Student: What is the starting design, and how does it sit? The target is the probable endolytic peptidoglycan transglycosylase RlpA from Desulfoplanes formicivorans, possibly just one domain: MVFGSCLACAKKSIEPDPVPPYKDSYSVYGKKYHPQDEAYGYRERGLASWTGKSAQGRMTASGEPYDYRALTCAHKTLPFDTILRVTNIANDRVVLVRVNDRGPFKHGKGRIIDLSWAAAKKLDMLDQGVTRVWVEALQ

The binder is a 75-residue minibinder: SLEKRVRRLLNEAAENGMPIAEAAEKVIKVIREFKEKGGDRREIIRALIALYNELKDVDPKIAKEKLKQLLEIIR

Folding the sequences together gives this model.
């Protein structure tokens, strides 16, 4: 049993999980983003897009693989596991989603959320690709 | 997982002709018990989201009513 060598290994292995990265500031394409500690009171109007089925299994920023069947979304700064109510303004359809990823980045102006395929289907927005939404954090 | 159990309970309720409001209350009880036993918060959130979105597709008024109860569970 190599017990005495763990002190140096412990220092090298104290960061085995990049979990704090989703709480820490991060940069994408030269822009810096500051994740929020809380989501309470968040309400925003903007554009939503969605991630297709072909992205199945890609690692999200939260460490979960993307699952096109799950009701999830990407947001630039809201805490992971925030519950969002998303309303498609064009048709008043509603879906609840959980934040498990970061983005959208460097898309057209005004994109505030990127929905899973399943969430976009429930909003009846797949054919449009992009739609106007209200986004509200529920907790 | 709790979400799979929720979906199974809802499917069984539909197959047995159980009224949707009754099915929702049974599922909420399961979610509440899971929390009371120290169940993982992310699992509770996934189950909440699954229940709400299934209810919304059947009866939006019931979905809205039950959402209030669900949010209290995770507060």
């Amino acid at each position: 049993m190599v017990f005495g060598s763990c002190l140096a290994c412990a220092k090298k292995s104290i960061e085995p999980d990049p979990v704090p990265p989703y709480k820490d500031s991060y940069s994408v394409y030269g822009k810096k983003y500051h994740p929020q500690d809380e989501a309470y009171g968040y309400r925003e109007r903007g554009l939503a897009s969605w991630t297709g089925k072909s992205a199945q299994g890609r690692m999200t920023a939260s460490g979960e693989p993307y699952d096109y069947r799950a009701l999830t979304c990407a947001h630039k700064t809201l805490p992971f596991d925030t519950i969002l109510r998303v309303t498609n303004i064009a048709n008043d359809r509603v879906v609840l989603v959980r934040v498990n990823d970061r983005g959208p980045f460097k898309h057209g102006k005004g994109r505030i959320i990127d929905l899973s395929w399943a969430a976009a289907k429930k909003l009846d927005m797949l054919d449009q690709g992009v739609t106007r939404v209200w986004v509200e954090a529920l907790q | 997982s709790l979400e799979k159990r929720v979906r199974r309970l809802l499917n069984e309720a539909a197959e047995n002709g159980m009224p949707i409001a009754e099915a929702a209350e049974k599922v909420i009880k399961v979610i509440r018990e899971f929390k009371e036993k120290g169940g993982d918060r992310r699992e509770i959130i996934r189950a909440l989201i699954a229940l709400y979105n299934e209810l919304k597709d059947v009866d939006p008024k019931i979905a809205k009513e039950k959402l209030k109860q669900l949010l209290e569970i995770i507060r």

Tutor: Every structure and outcome here is computed, and nothing has been measured. The binder's third helix lies across the target's strands, with Ile45, Leu48, Ile49 and Tyr52 covering a patch around target Ile83 and Leu96. On one side, binder Arg42 and Arg46 meet acidic residues. On the other, binder Asn53 and Lys56 hydrogen-bond to the target's backbone, and Asp57 pairs with target Lys122. The fourth helix rests against target Leu138 and Gln139.

Student: Would I49L be a step backward for this binder?

Tutor: Yes, predicted binding worsens greatly. Binder Ile49, mid-interface, touches target Leu71, Leu96, Val97 and Arg98. Leucine loses the contact with Leu71, a loop residue, and binder Lys56 loses its hydrogen bond. Both side chains are hydrophobic and equal in size, so the position of the branch probably matters.

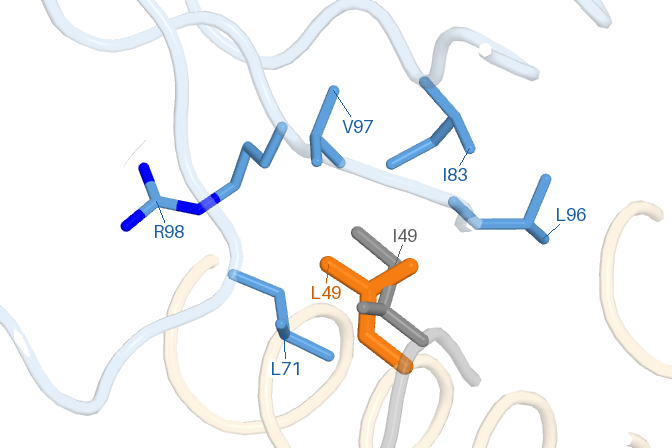
I49L near target Leu71, Ile83, Leu96, Val97 and Arg98, with the old side chain gray, the new one orange and target residues blue. In every panel, a dashed line is a polar contact in that particular model; the description keeps to bonds found in a majority of the models.

Student: How would you classify V58E/I74L?

Tutor: As affinity-enhancing in the prediction, so it becomes the running best. Binder position 58 has no steady target contact before or after. In the fourth helix, Ile74 lay against target Gln139, whereas Leu74 only grazes target Ile83, and binder Leu71 gains a backbone hydrogen bond to Gln139. That bond may help, but neither replacement can be credited alone.

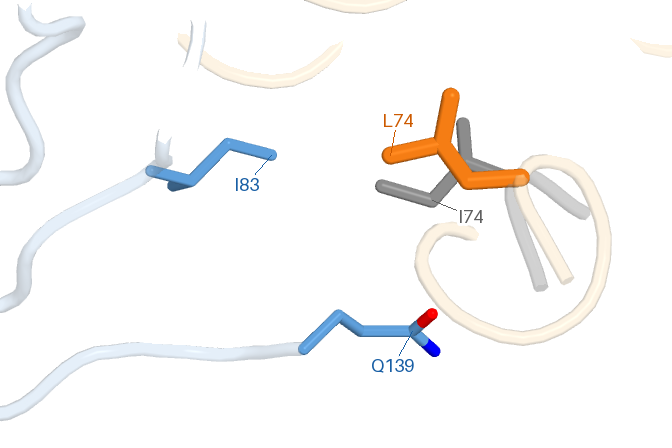
I74L with target Ile83 and Gln139.

Student: What's I49E/K56W likely to do to binding?

Tutor: Likely diminish it severely, with no reliable pose predicted. Binder Ile49 filled a largely nonpolar site, and Lys56 bonded to the backbone of target Val94. Burying glutamate's charge is a plausible cause, though the bulky tryptophan could contribute.

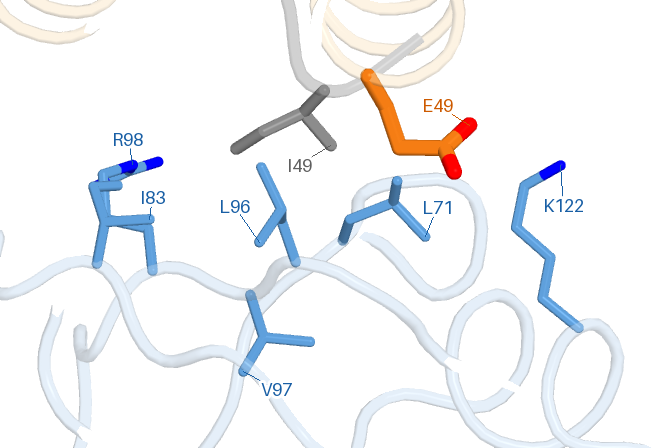
I49E with target Leu71, Ile83, Leu96, Val97, Arg98 and Lys122.

Student: Is R42E/L48R predicted to bind more strongly?

Tutor: No, it appears to bind far more weakly, and its placement is uncertain. In the running best, binder Arg42 forms salt bridges with target Glu64 and Asp81, and Leu48 touches target Ile83. This mutant would put an acid beside acids and a charge against a hydrocarbon side chain. Either could be responsible.

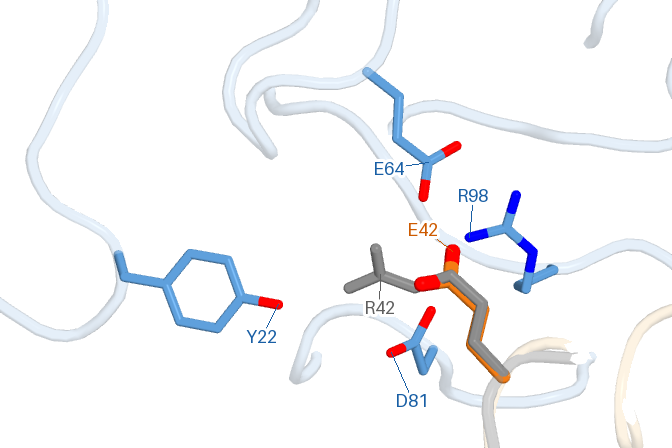
R42E laid onto the earlier design's pose, with target Tyr22, Glu64, Asp81 and Arg98.

Student: What's the verdict on L67F?

Tutor: Unfavourable, with much weaker predicted binding. Binder Leu67, in the fourth helix, only brushes target Arg85, Leu96 and Leu138. Phenylalanine settles against Leu138, but binder Leu48 loses target Ile83, and binder Leu71 loses its hold on Gln139. The larger ring may be displacing its neighbours.

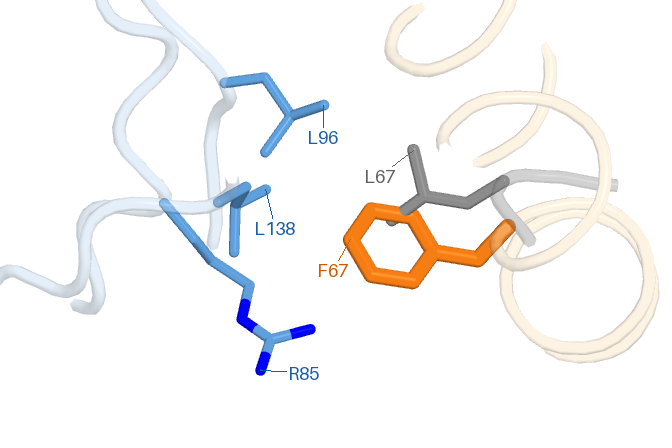
L67F with target Arg85, Leu96 and Leu138.

Student: Would R42M set the binder back?

Tutor: Yes, modelled binding worsens sharply. Methionine still touches target Asp81, but gives up arginine's salt bridges, its hydrogen bond to target Tyr22 and its packing against target Arg98. Binder Asn53 also parts from target Lys122. With so much changing, we can't conclude that the charge itself is essential.

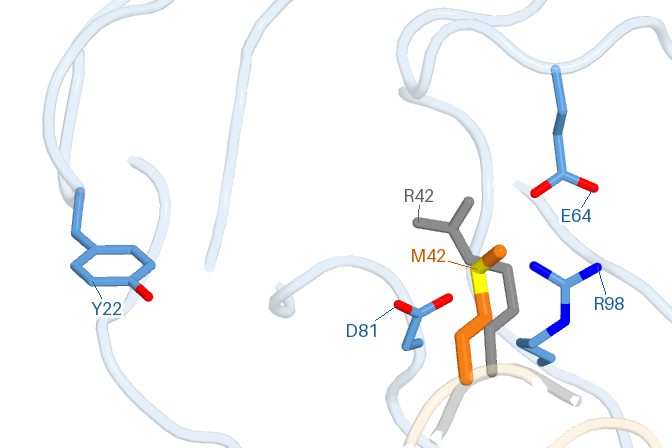
R42M with target Tyr22, Glu64, Asp81 and Arg98.

Student: Is L48A/I49F affinity-enhancing, affinity-reducing or neutral?

Tutor: Strongly affinity-reducing, by prediction. Alanine at binder position 48 no longer reaches target Ile83, while Phe49 adds that residue to isoleucine's partners. The pose shifts: binder Arg42 loses target Glu64 and Arg98, and Arg46 pairs with Asp81. Moving bulk between these neighbours seems to reseat the helix, though their effects can't be separated.

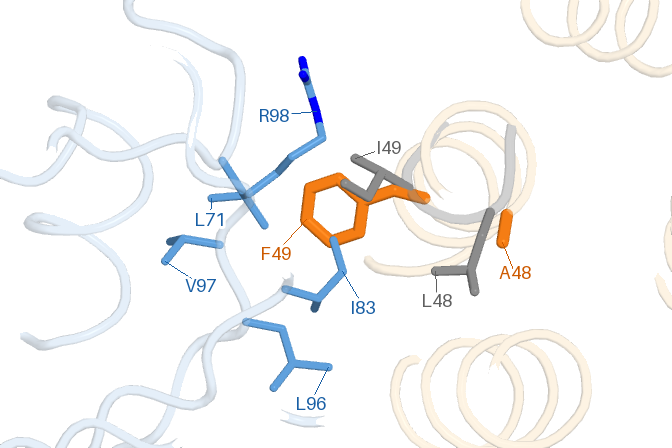
L48A/I49F with the old binder laid onto the new pose, beside target Leu71, Ile83, Leu96, Val97 and Arg98.

Student: What's N53W likely to do?

Tutor: Likely diminish binding a great deal. Binder Asn53 touches target Leu71 and Lys122 and hydrogen-bonds to the backbone of Leu96. Tryptophan keeps only the Lys122 contact, and binder Asp57 loses its salt bridge. A small amide can satisfy a strand's backbone where a large ring probably can't fit.

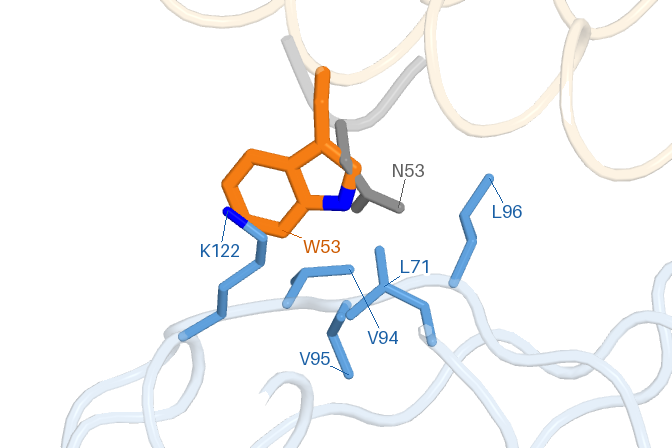
N53W with target Leu71, Val94, Val95, Leu96 and Lys122.

Student: Is N53I predicted to bind more strongly?

Tutor: No, it appears far weaker, and no dependable pose emerges. Isoleucine is much closer to asparagine in size, but its side chain cannot hydrogen-bond to target Leu96. Together, the two mutants suggest that this position needs the polar amide as well as a compact shape.

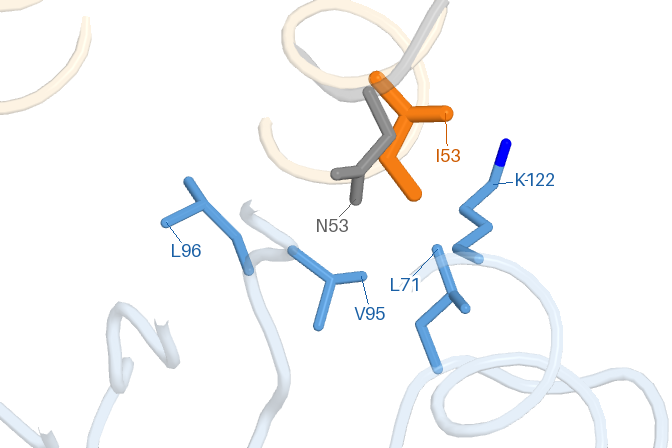
N53I laid onto the earlier design's pose, with target Leu71, Val95, Leu96 and Lys122.

Student: And the verdict on R46K?

Tutor: Favourable: predicted binding improves, and Lys46 joins the running best. Binder Arg46 had a salt bridge with target Glu64 while sitting near the like charge of target Arg98. Lysine loses the bridge and stays near that charge, but now packs against Arg98. Its slimmer tip may fit better, though the contacts don't fully explain the gain.

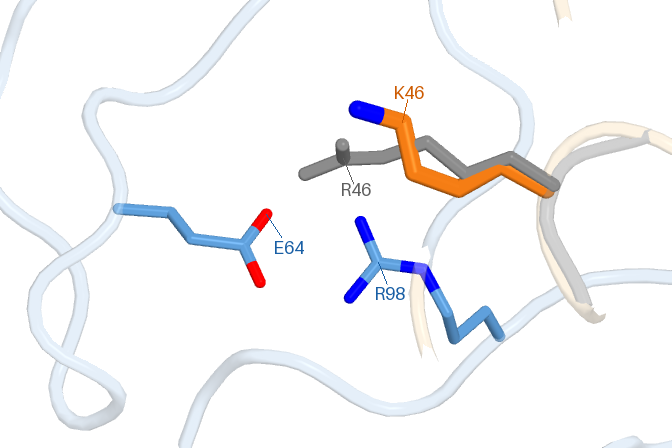
R46K with target Glu64 and Arg98.

Student: Would Y52F be a step backward?

Tutor: No, the prediction is more like standing still. Either ring at binder position 52 rests on target Leu96, so the hydroxyl seems to add little. The running best keeps tyrosine.

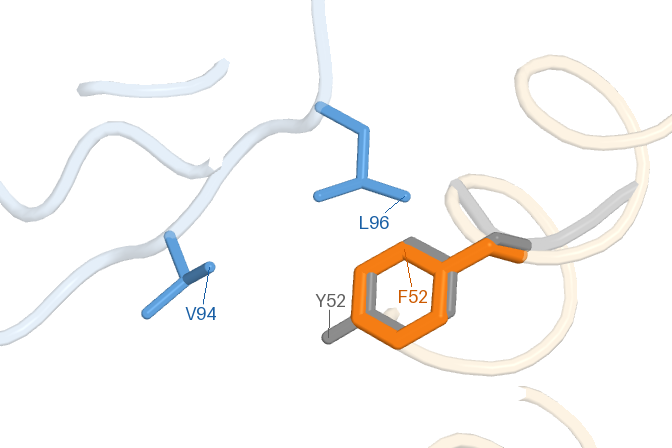
Y52F with target Val94 and Leu96.

Student: How would you classify L71V in the binder?

Tutor: As affinity-reducing in the model. Binder Leu71 reaches from the fourth helix to target Leu138 and Gln139. The shorter valine keeps only Leu138, and binder Lys56 loses its hydrogen bond to target Val94. Leucine's reach probably helps steady the binder.

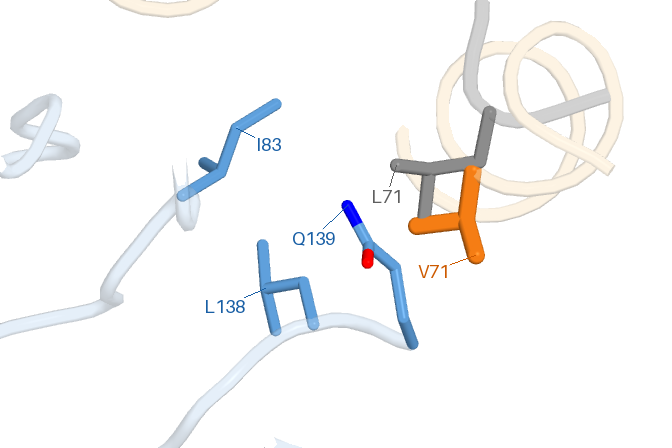
Binder L71V with target Ile83, Leu138 and Gln139.

Student: What's L48W/L71R likely to do to binding?

Tutor: Likely diminish it greatly. Binder Trp48 extends beyond target Ile83 to Leu96 and Leu138, but Arg71 only skims target Glu136, Leu138 and Gln139, losing leucine's packing. Crowding by the ring or a charge at a nonpolar site could be the cause. Wider contact at one position doesn't guarantee a better interface.

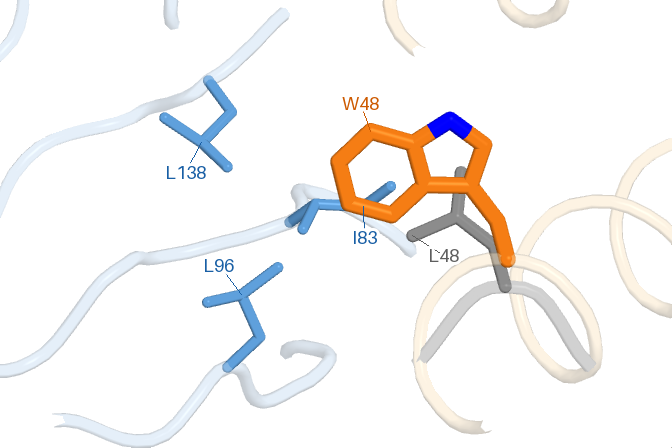
L48W with target Ile83, Leu96 and Leu138.

Student: Is E54G/D57R predicted to bind more strongly?

Tutor: No, it appears to bind much more weakly. Binder Asp57 formed a salt bridge with Lys122 on a target helix, and arginine puts a like charge there instead. Position 54 has no steady target contact either way, but glycine can loosen a helix, so repulsion may be only part of the story.

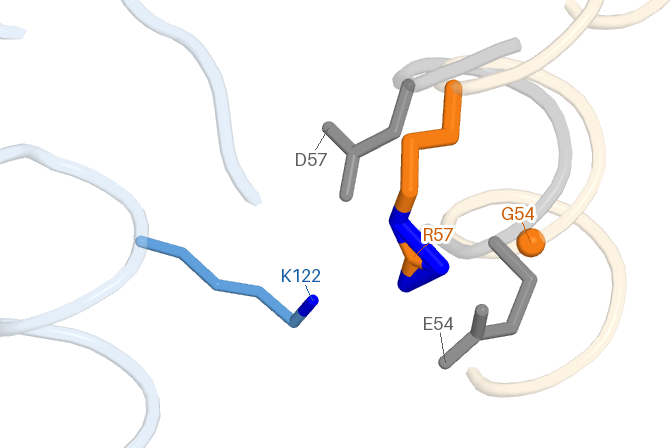
E54G/D57R with target Lys122.

Student: What's the verdict on K56Y?

Tutor: Favourable, with stronger predicted binding, and Tyr56 is carried into the running best. Like lysine, it lies against target Val94 and hydrogen-bonds to that residue's backbone. Binder Leu71 loses its packing on target Gln139, so new contacts don't explain the gain. Perhaps a rigid ring covers the valine better than a flexible, charged chain.

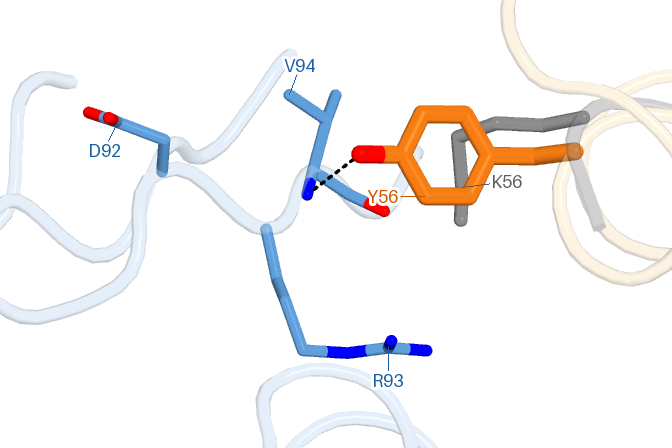
K56Y with target Asp92, Arg93 and Val94.

Student: Would R42L be a step backward?

Tutor: No, computed binding stays about level, and the running best keeps arginine. Leucine gives up the salt bridges to target Glu64 and Asp81, but escapes the like charge of target Arg98 while still packing against it. Binder Lys46 loses its own packing there. Methionine lacked that Arg98 contact, which might explain the difference, although it was in a design without Lys46 and Tyr56.

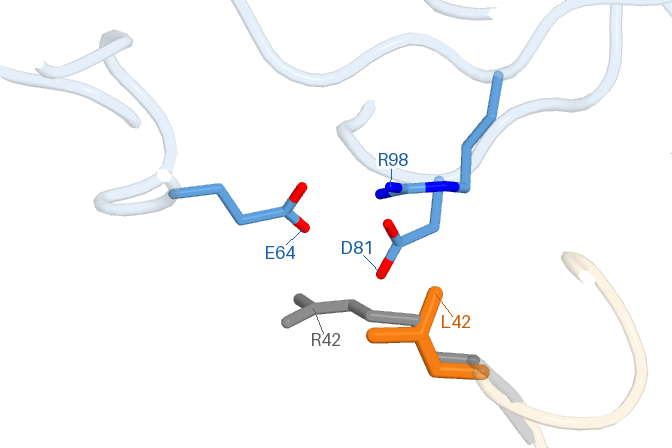
R42L with target Glu64, Asp81 and Arg98.

Student: How would you classify R41V?

Tutor: As neutral in the prediction, so Arg41 stays. This binder residue hydrogen-bonded to target Gln139 at the start, but hardly reaches it in the running best. Valine makes no steady contact, and binder Leu48 loses target Ile83 at no evident cost. Position 41 appears peripheral.

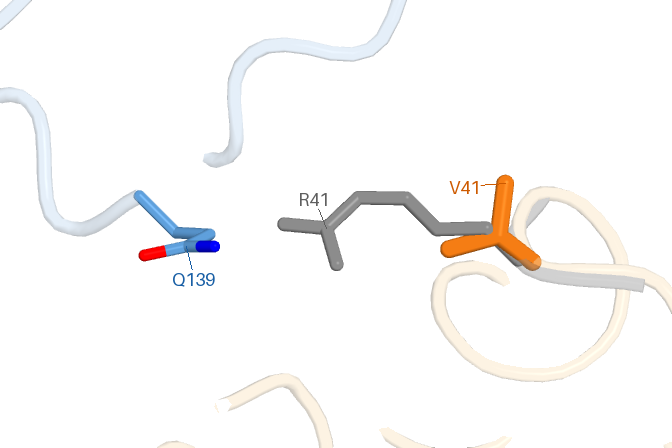
R41V with target Gln139.

Student: Which design is best overall?

Tutor: The one carrying R46K/K56Y/V58E/I74L. It has a confidently modelled interface and is predicted to bind far better than the start: SLEKRVRRLLNEAAENGMPIAEAAEKVIKVIREFKEKGGDRREIIKALIALYNELYDEDPKIAKEKLKQLLEILR

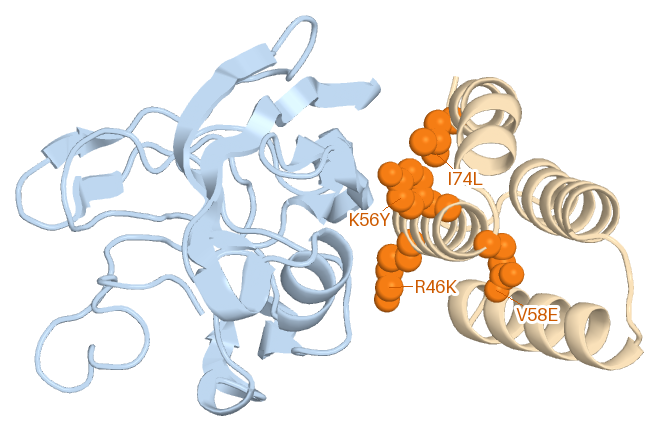
The final complex, with the target pale blue, the binder pale orange and side chains that differ from the start as orange spheres.

Student: So what does this target want from a binder?

Tutor: The predictions favor a helix with closely fitted hydrophobic side chains over target Leu71, Ile83 and Leu96 through Arg98. In the binder, that means isoleucine at 49, flanked by Ile45 and Leu48, with tyrosine or phenylalanine at 52. Leucines at 67 and 71 provide support against target Leu138.

Along the strand, they favor binder Asn53 bonding to the backbone of target Leu96, Tyr56 against Val94, and an acid at 57 facing Lys122. Beside target Arg98, lysine does better than arginine at 46, and either arginine or leucine serves at 42 in the final design.

They argue against reshaping position 49, replacing the amide at 53, enlarging 67, shortening 71 or using methionine at 42. With less certainty, since those replacements came in pairs, they also warn against charges in the hydrophobic patch and like charges facing the target's acids or Lys122.